# Side-chain swaps in a minibinder against a WbuC cupin protein

The target is the cupin fold metalloprotein WbuC, a cupin domain-containing protein from Bacteroidales.

Target sequence, possibly a single domain: MEIDKDLLSHLVDMAKASPRLRHSHDLRTSQADNSQRMLNALLPGADVPIHRHPQSTEMVVVLCGKLVEVIYDDGGREVERISLDPQAGKFGCVVPKGAWHTVEVLEPSVIFEAKDGGYGFDGSEVWSGVRDKTAFSNCLGDLKKNVEYLIGMERQQGAVDVSPEYIARVLNVPVEDVIRVMEEMA

Starting binder sequence: SLEELIDELEEVIRKYNEKDREFEEYKEKSKSRGGPSRKIALRYLEEMGVLRKRQRELMREIGV

Predicted structure:
Amino acid sequence: MEIDKDLLSHLVDMAKASPRLRHSHDLRTSQADNSQRMLNALLPGADVPIHRHPQSTEMVVVLCGKLVEVIYDDGGREVERISLDPQAGKFGCVVPKGAWHTVEVLEPSVIFEAKDGGYGFDGSEVWSGVRDKTAFSNCLGDLKKNVEYLIGMERQQGAVDVSPEYIARVLNVPVEDVIRVMEEMA
Amino acid sequence: SLEELIDELEEVIRKYNEKDREFEEYKEKSKSRGGPSRKIALRYLEEMGVLRKRQRELMREIGV
């Protein structure tokens, strides 16, 4: 698959059609890929919440457009603004692990983003407002604890083999994540 | 809208934490009776699983 100007133009068009003025294009080739690699098309006015990734740095490369990465401290104060503008030779940045950040979009843009962990399962946190950040810090349960409990309960009831597929169905998590947790328990 | 997605995410997280707390209380109270019932424990875990699935869907739609 090529990433060329036709693809970027298409993604911008998709963002224009979106109520949120953004469109994401997944670049992973398999759901077994425990990483996130994507293109995001963003328009001026796109509303990107302040968020963080506690378990991974995030690499951002701008393919076209112009935007600013904004990094905050834990008190909600801006501590860094990073201008990204390929026309001016400013091609990307790395967002530190656990840093609260967002983007301000100045022109229609497409960025490449990469970080570790499966999307929706990487412990990412969203901040509803600068001073109410704690409302979102508990958005994920302890998967290892729930897997251990379920296995222990079924074994006490006489089960010989507690399959990852069964556990994934009960807990509503990807089976790949259950397998990873079970391997760590062994 | 983003605000609507965030509001729903907050509600899903609140419901999850409430159910998780109720399950921990049930497990504690059940110790004196030989431990939790499998049927009841599965109901808690499955209800929490529905909320966990919804949380993942909302995070995907929020796009972070």

All structures here are computed, and every change in binding is a model's prediction about the interface, not a measurement.

## P36D and A41Y

The binder's loop residue Pro36 grazes target Tyr149, and Ala41, in helix 2, rests against the same ring. Swapping them for aspartate and tyrosine leaves predicted binding about level, so the starting design remains the baseline.

Asp36 hydrogen-bonds to target Tyr149, Tyr41 hydrogen-bonds to target Glu154 and the Met153 backbone, and both pack on Met153. Binder Arg38 and Leu42 lose that methionine, so the new contacts may simply replace old ones.

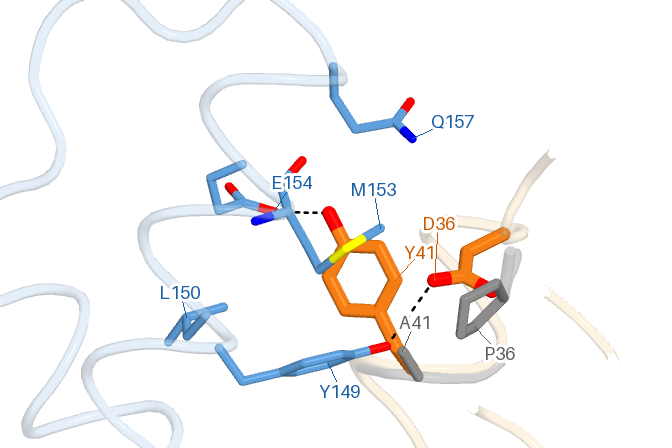
P36D and A41Y beside target Tyr149, Met153 and Glu154, with old side chains in gray, new ones in orange and target residues in blue. Here and below, any dashes link polar atoms that lie close in one sampled model; the description keeps to bonds found in a majority of the models.

## V50A

Binder Val50, in helix 2, only brushes target Asn172. Trimming it to alanine is expected to make little difference, and the baseline stands. Ala50 has no consistent contact, suggesting that the valine contributes little.

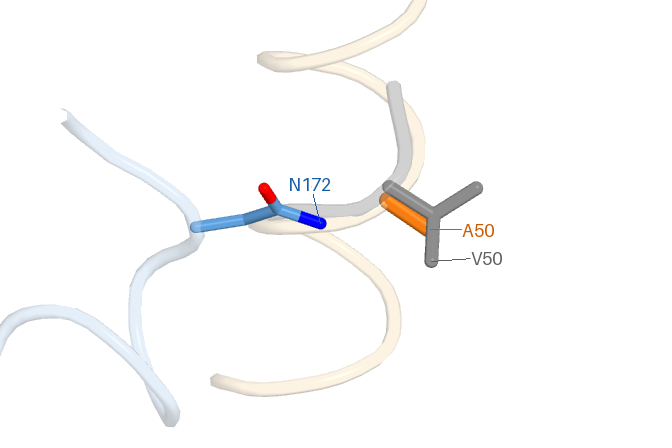
V50A near target Asn172.

## K27R and R38Y

In binder helix 1, Lys27 lies against target Tyr149. In helix 2, Arg38 packs on target Met153, Glu154 and Gln157, forming a salt bridge with the glutamate. The design is predicted to bind about as well as the baseline and is set aside.

Arg27 still reaches Tyr149, while Tyr38 keeps the arginine's partners and trades the salt bridge for a hydrogen bond. Both swaps seem to preserve the old roles.

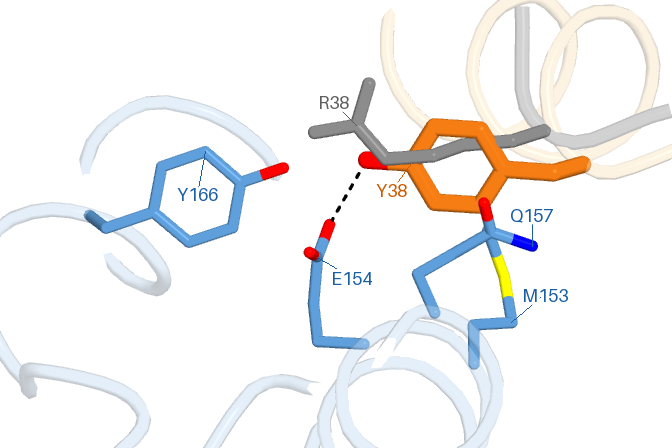
R38Y beside target Met153, Glu154 and Gln157.

## M59T and I62V

Late in binder helix 2, Met59 packs on target Ser124 and hydrogen-bonds through its backbone to Tyr119. The backbone of Ile62 bonds to target Arg20 and Arg22. Shortening both side chains is expected neither to help nor to hurt, and the baseline is unchanged.

The Ser124 and Arg22 contacts disappear, but the bonds to Tyr119 and Arg20 survive. Backbone bonds need no particular side chain, which may explain the tolerance.

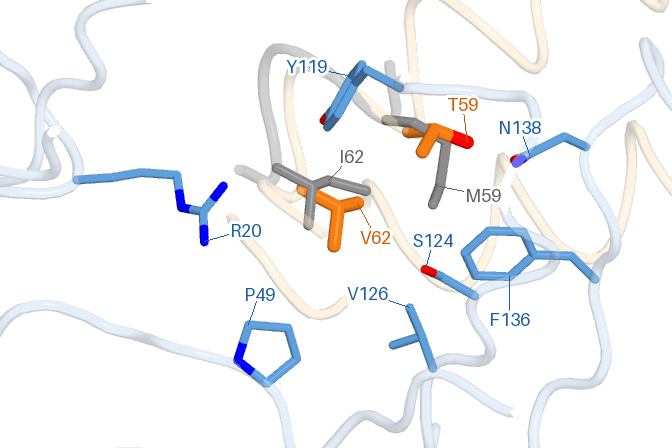
M59T and I62V among target Arg20, Tyr119 and Ser124.

## Q55H and G63D

Binder Gln55, in helix 2, skims target Cys139 and Leu140. Gly63, in the tail, makes a backbone hydrogen bond to target Arg22. With histidine and aspartate in their places, the design is a better predicted binder and becomes the baseline.

His55 packs on target Leu140 and hydrogen-bonds to the Asn138 backbone. Asp63 keeps the backbone bond, adding a salt bridge to Arg22 and a hydrogen bond to target Ser24. A carboxylate suits this basic, polar patch, though either swap could account for the gain.

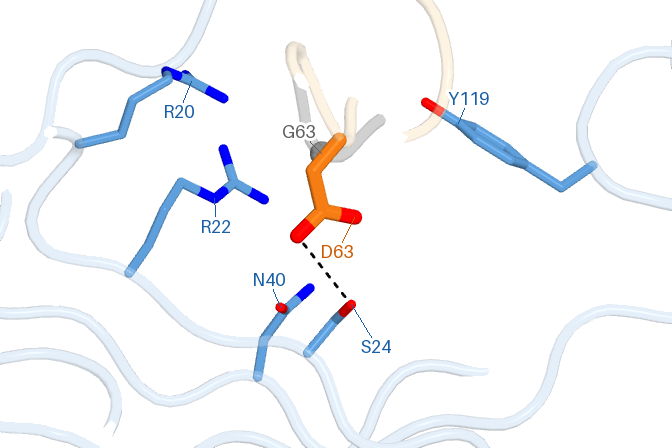
G63D beside target Arg22 and Ser24.

## E10V and D63G

Binder Glu10, in helix 1, packs on target Phe136, while Asp63 engages target Arg22 and Ser24. Introducing valine and restoring glycine leaves expected binding much the same, so neither is kept.

Val10 retains Phe136, but Gly63 hardly reaches Arg22. Either the salt bridge matters less than it appears to, or the valine compensates for its loss.

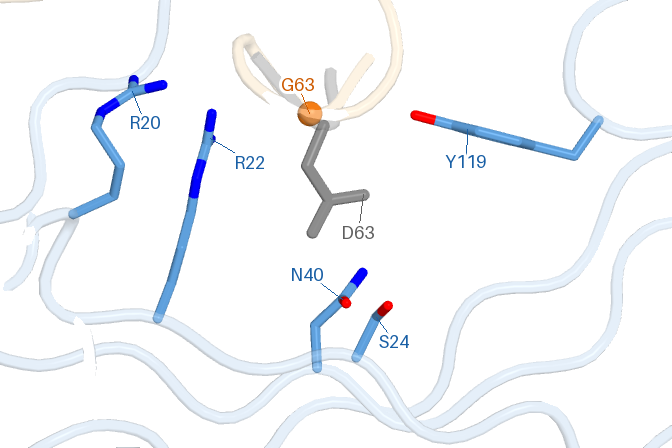
D63G near target Arg22 and Ser24.

## A41V

Binder Ala41 sits against target Tyr149. A valine here is predicted to be roughly neutral, and the baseline keeps alanine. Val41 also reaches target Met153, while binder Leu45 gives up Tyr149 and gains Val170. The extra bulk seems only to redistribute the packing.

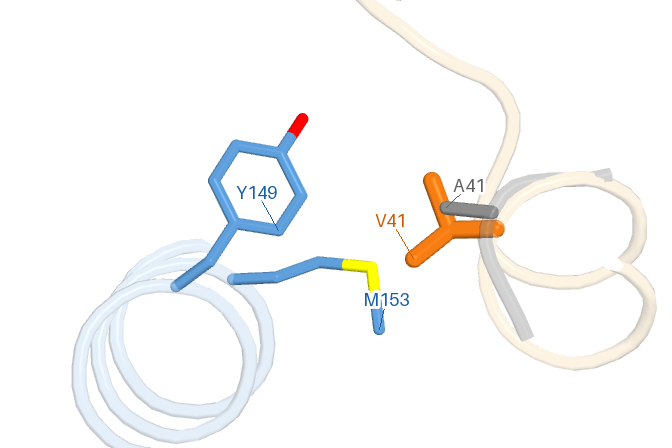
A41V beside target Tyr149 and Met153.

## F23Y and G49T

Phe23, in binder helix 1, packs on target Tyr149, and Gly49, in helix 2, lightly touches target Val170, Leu171 and Asn172. This pair is expected to hurt badly and is dropped.

The model cannot place the binder with confidence, so no new contacts can be read. Threonine may crowd a close approach that glycine allows, but the added hydroxyl at position 23 could also be responsible.

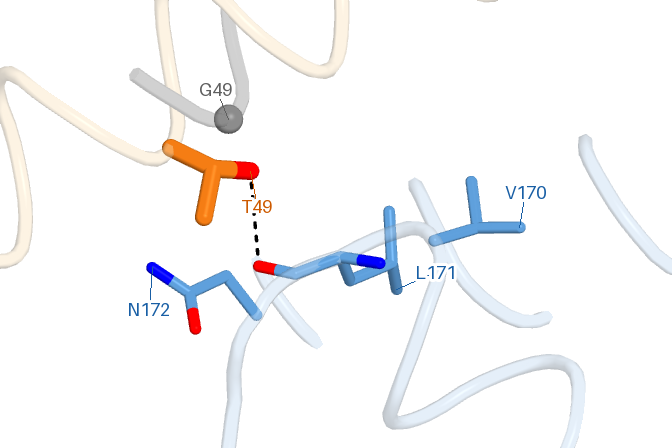
G49T near target Val170, Leu171 and Asn172.

## L42F and D63E

Binder Leu42, in helix 2, packs on target Met153, and Asp63 pairs with target Arg22 and Ser24. Enlarging both gives a much poorer predicted binder, which is discarded.

Phe42 contacts target Val170 instead of Met153. Glu63 loses the salt bridge and the Ser24 bond, reaching target Tyr119 and Ser124 and approaching the like-charged Asp122. Since glycine at 63 was tolerated alongside E10V, charge repulsion or a poorly fitting Phe42 seems likelier than the lost salt bridge alone.

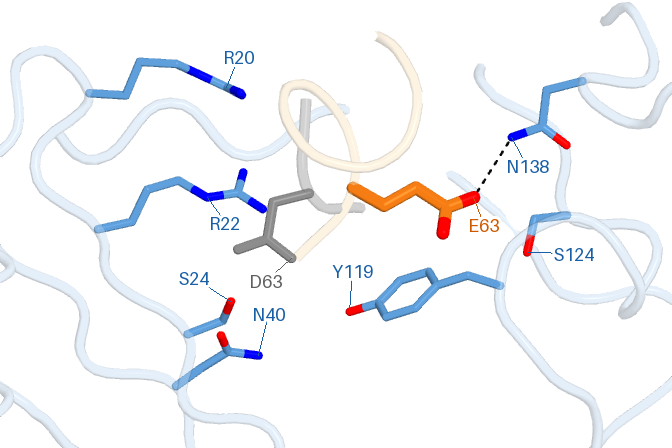
D63E among target Arg22, Ser24, Tyr119 and Ser124.

## F23M and K53L

Binder Phe23 leans on target Tyr149, and Lys53, in helix 2, on target Asn172. The design with methionine and leucine is expected to be a weaker binder, so the baseline holds.

Both new residues keep their partners, although binder Ile6 loses target Pro49 and Ser128, and binder Arg56 loses target Pro174. An aromatic ring may suit Tyr149 better, but the contacts do not single out a cause.

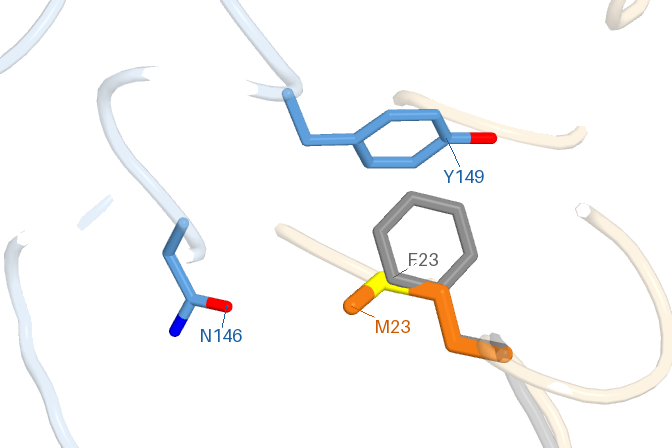
F23M near target Asn146 and Tyr149, with the old binder laid onto the new pose.

## R14K and R38Y

Binder Arg14, in helix 1, has no lasting target contact. Arg38 packs on target Met153 and Gln157 and forms a salt bridge with Glu154. Together the swaps are expected to help, and this design becomes the baseline.

Lys14 also stays clear of the target. Tyr38 packs on Met153, Glu154 and Gln157 and hydrogen-bonds to Glu154, while binder Leu45 gains Met153. A ring with a polar tip plausibly suits this mixed surface. However, R38Y brought no gain alongside K27R on the starting design, so the benefit may depend on context or on Lys14.

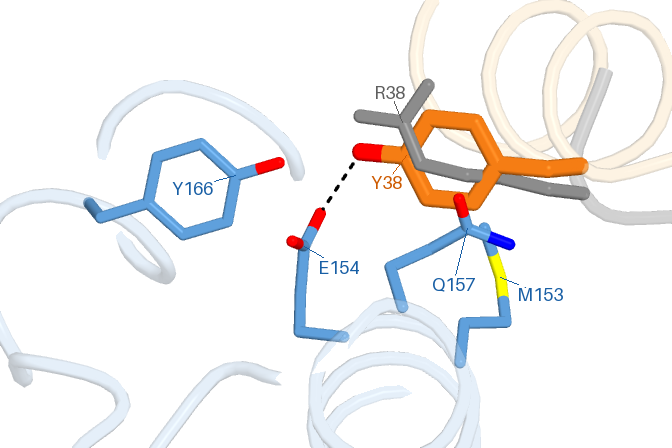
R38Y against target Met153, Glu154 and Gln157.

## E46D

Glu46, in binder helix 2, makes only glancing contact with target Val170. Shortening it to aspartate yields a poorer predicted binder, and glutamate stays.

Asp46 is just as peripheral, but binder Ala41 and Leu45 lose target Met153. Aspartate favors helices less than glutamate does, so it may unsettle the neighboring packing.

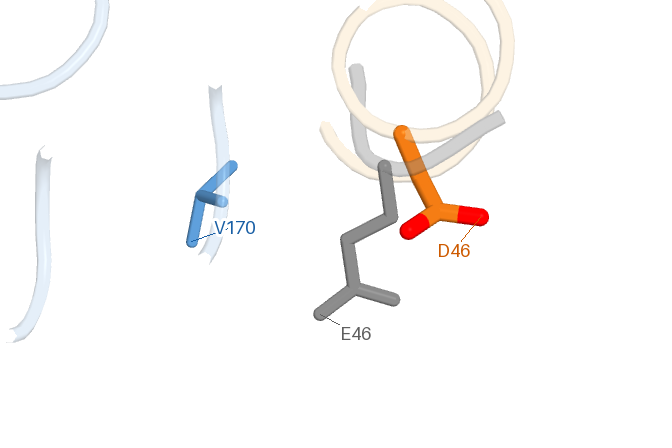
E46D near target Val170.

## I6Y

Binder Ile6, in helix 1, packs on target Ser128 and Phe136. With tyrosine, expected binding barely moves, and the baseline is retained. Tyr6 keeps both partners, adds target Val126 and hydrogen-bonds to the Trp127 backbone. The contacts do not explain why these additions bring no gain.

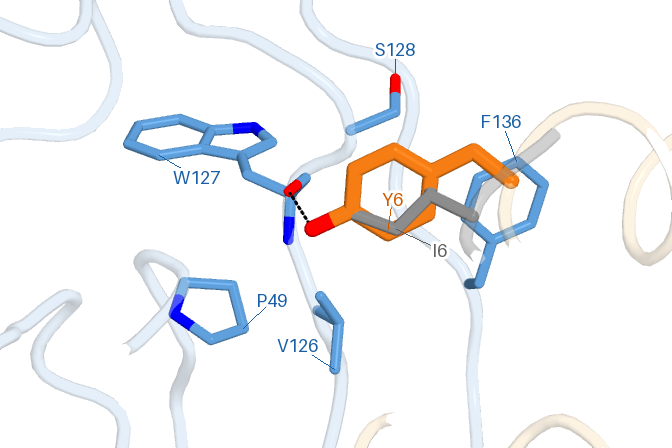
I6Y among target Val126, Trp127, Ser128 and Phe136.

## L9Y

One helical turn along, binder Leu9 packs on target Phe136. The tyrosine design is expected to be a far stronger binder and takes over as the baseline.

Tyr9 packs on target Val126, Ser128 and Lys133 and hydrogen-bonds to the Val126 backbone. Binder Glu10 leaves Phe136 for target Ser128, Val130 and a hydrogen bond to the Gly129 backbone. The gain belongs to this single swap, probably because a ring bearing a hydroxyl can both pack against the loop and bond to it, settling the loop along helix 1.

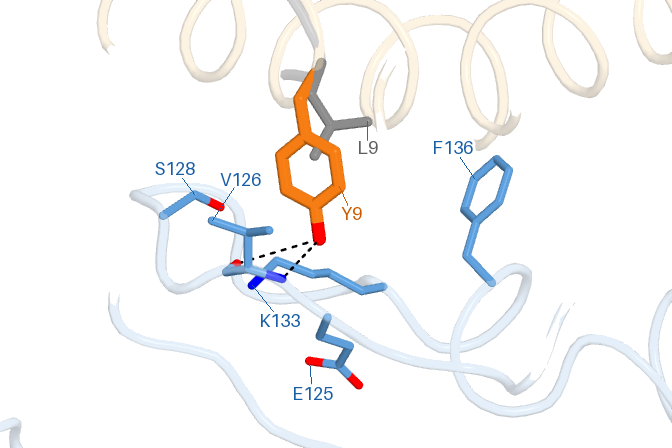
L9Y among target Val126, Ser128, Lys133 and Phe136.

## K27A and E46L

Binder Lys27 packs on target Tyr149, while Glu46 sits at the fringe of target Val170. The alanine and leucine pair is expected to hurt severely and is not carried forward.

No reliable bound arrangement emerges. Alanine is probably too short to cover Tyr149, and leucine removes a charge at a position already sensitive to change, but their effects cannot be separated.

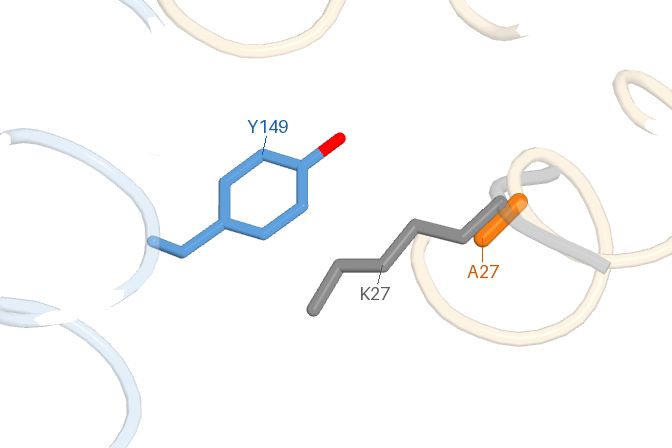
K27A near target Tyr149, with the variant laid onto the earlier design's pose.

## L2D and K27Q

At the start of binder helix 1, Leu2 packs on target Asp47 and Pro49, and further along Lys27 contacts target Tyr149. Predicted binding is far weaker with aspartate and glutamine, so the baseline stays.

Gln27 still touches Tyr149. Asp2 gains a salt bridge to target Arg20 but loses the leucine's packing and sits near the like-charged Asp47. Binder Tyr9 also loses target Ser128 and Lys133. Repulsion may disturb helix 1, though the loss of positive charge at position 27 could contribute.

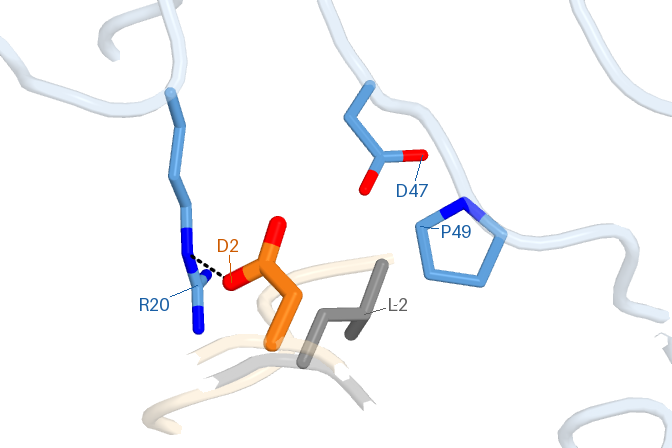
L2D among target Arg20, Asp47 and Pro49.

## The resulting design

The best design carries L9Y, R14K, R38Y, Q55H and G63D. It is a far better predicted binder than the starting design, with a confidently modelled interface.

Final binder sequence: SLEELIDEYEEVIKKYNEKDREFEEYKEKSKSRGGPSYKIALRYLEEMGVLRKRHRELMREIDV

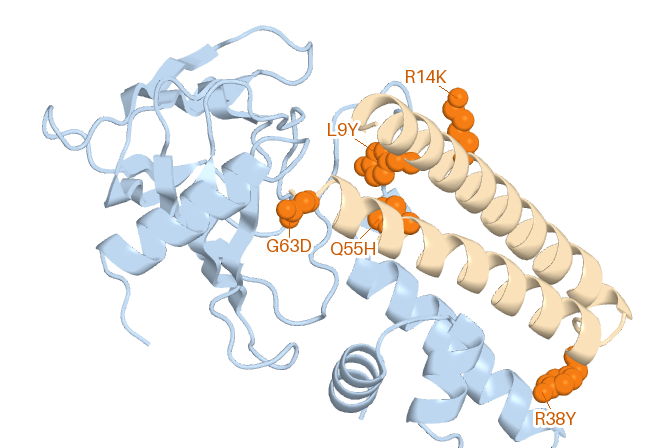
The whole final complex, with the target in pale blue, the binder in pale orange and side chains that differ from the start as orange spheres.

## What this target wants from a binder

The predictions most clearly favor tyrosine at binder position 9, against the target loop from Val126 to Lys133. In the final model, binder Glu10, Ile13 and Lys14 also meet this loop. Binder Tyr16 hydrogen-bonds to target Asp142, and the acidic binder residues Asp20 and Glu24 pair with target Lys145, though these positions were not varied.

On the target helix bearing Tyr149 and Met153, the predictions favor keeping binder Phe23 and Lys27 (or arginine) against the tyrosine, and Leu42 and Leu45 against the methionine. Binder Tyr38, His55 and Asp63 fit their surroundings, with Asp63 facing target Arg22, but each arrived in a paired swap and none is shown to be essential.

The predictions also favor retaining binder Leu2, Glu46 and Gly49. Aspartate at 46 is disfavored on its own. Paired swaps warn less directly against an acid at 2, phenylalanine at 42, threonine at 49, glutamate at 63, and replacing Phe23 or shortening Lys27. Extra contacts alone, as at binder positions 6 and 41, are not enough to improve predicted binding.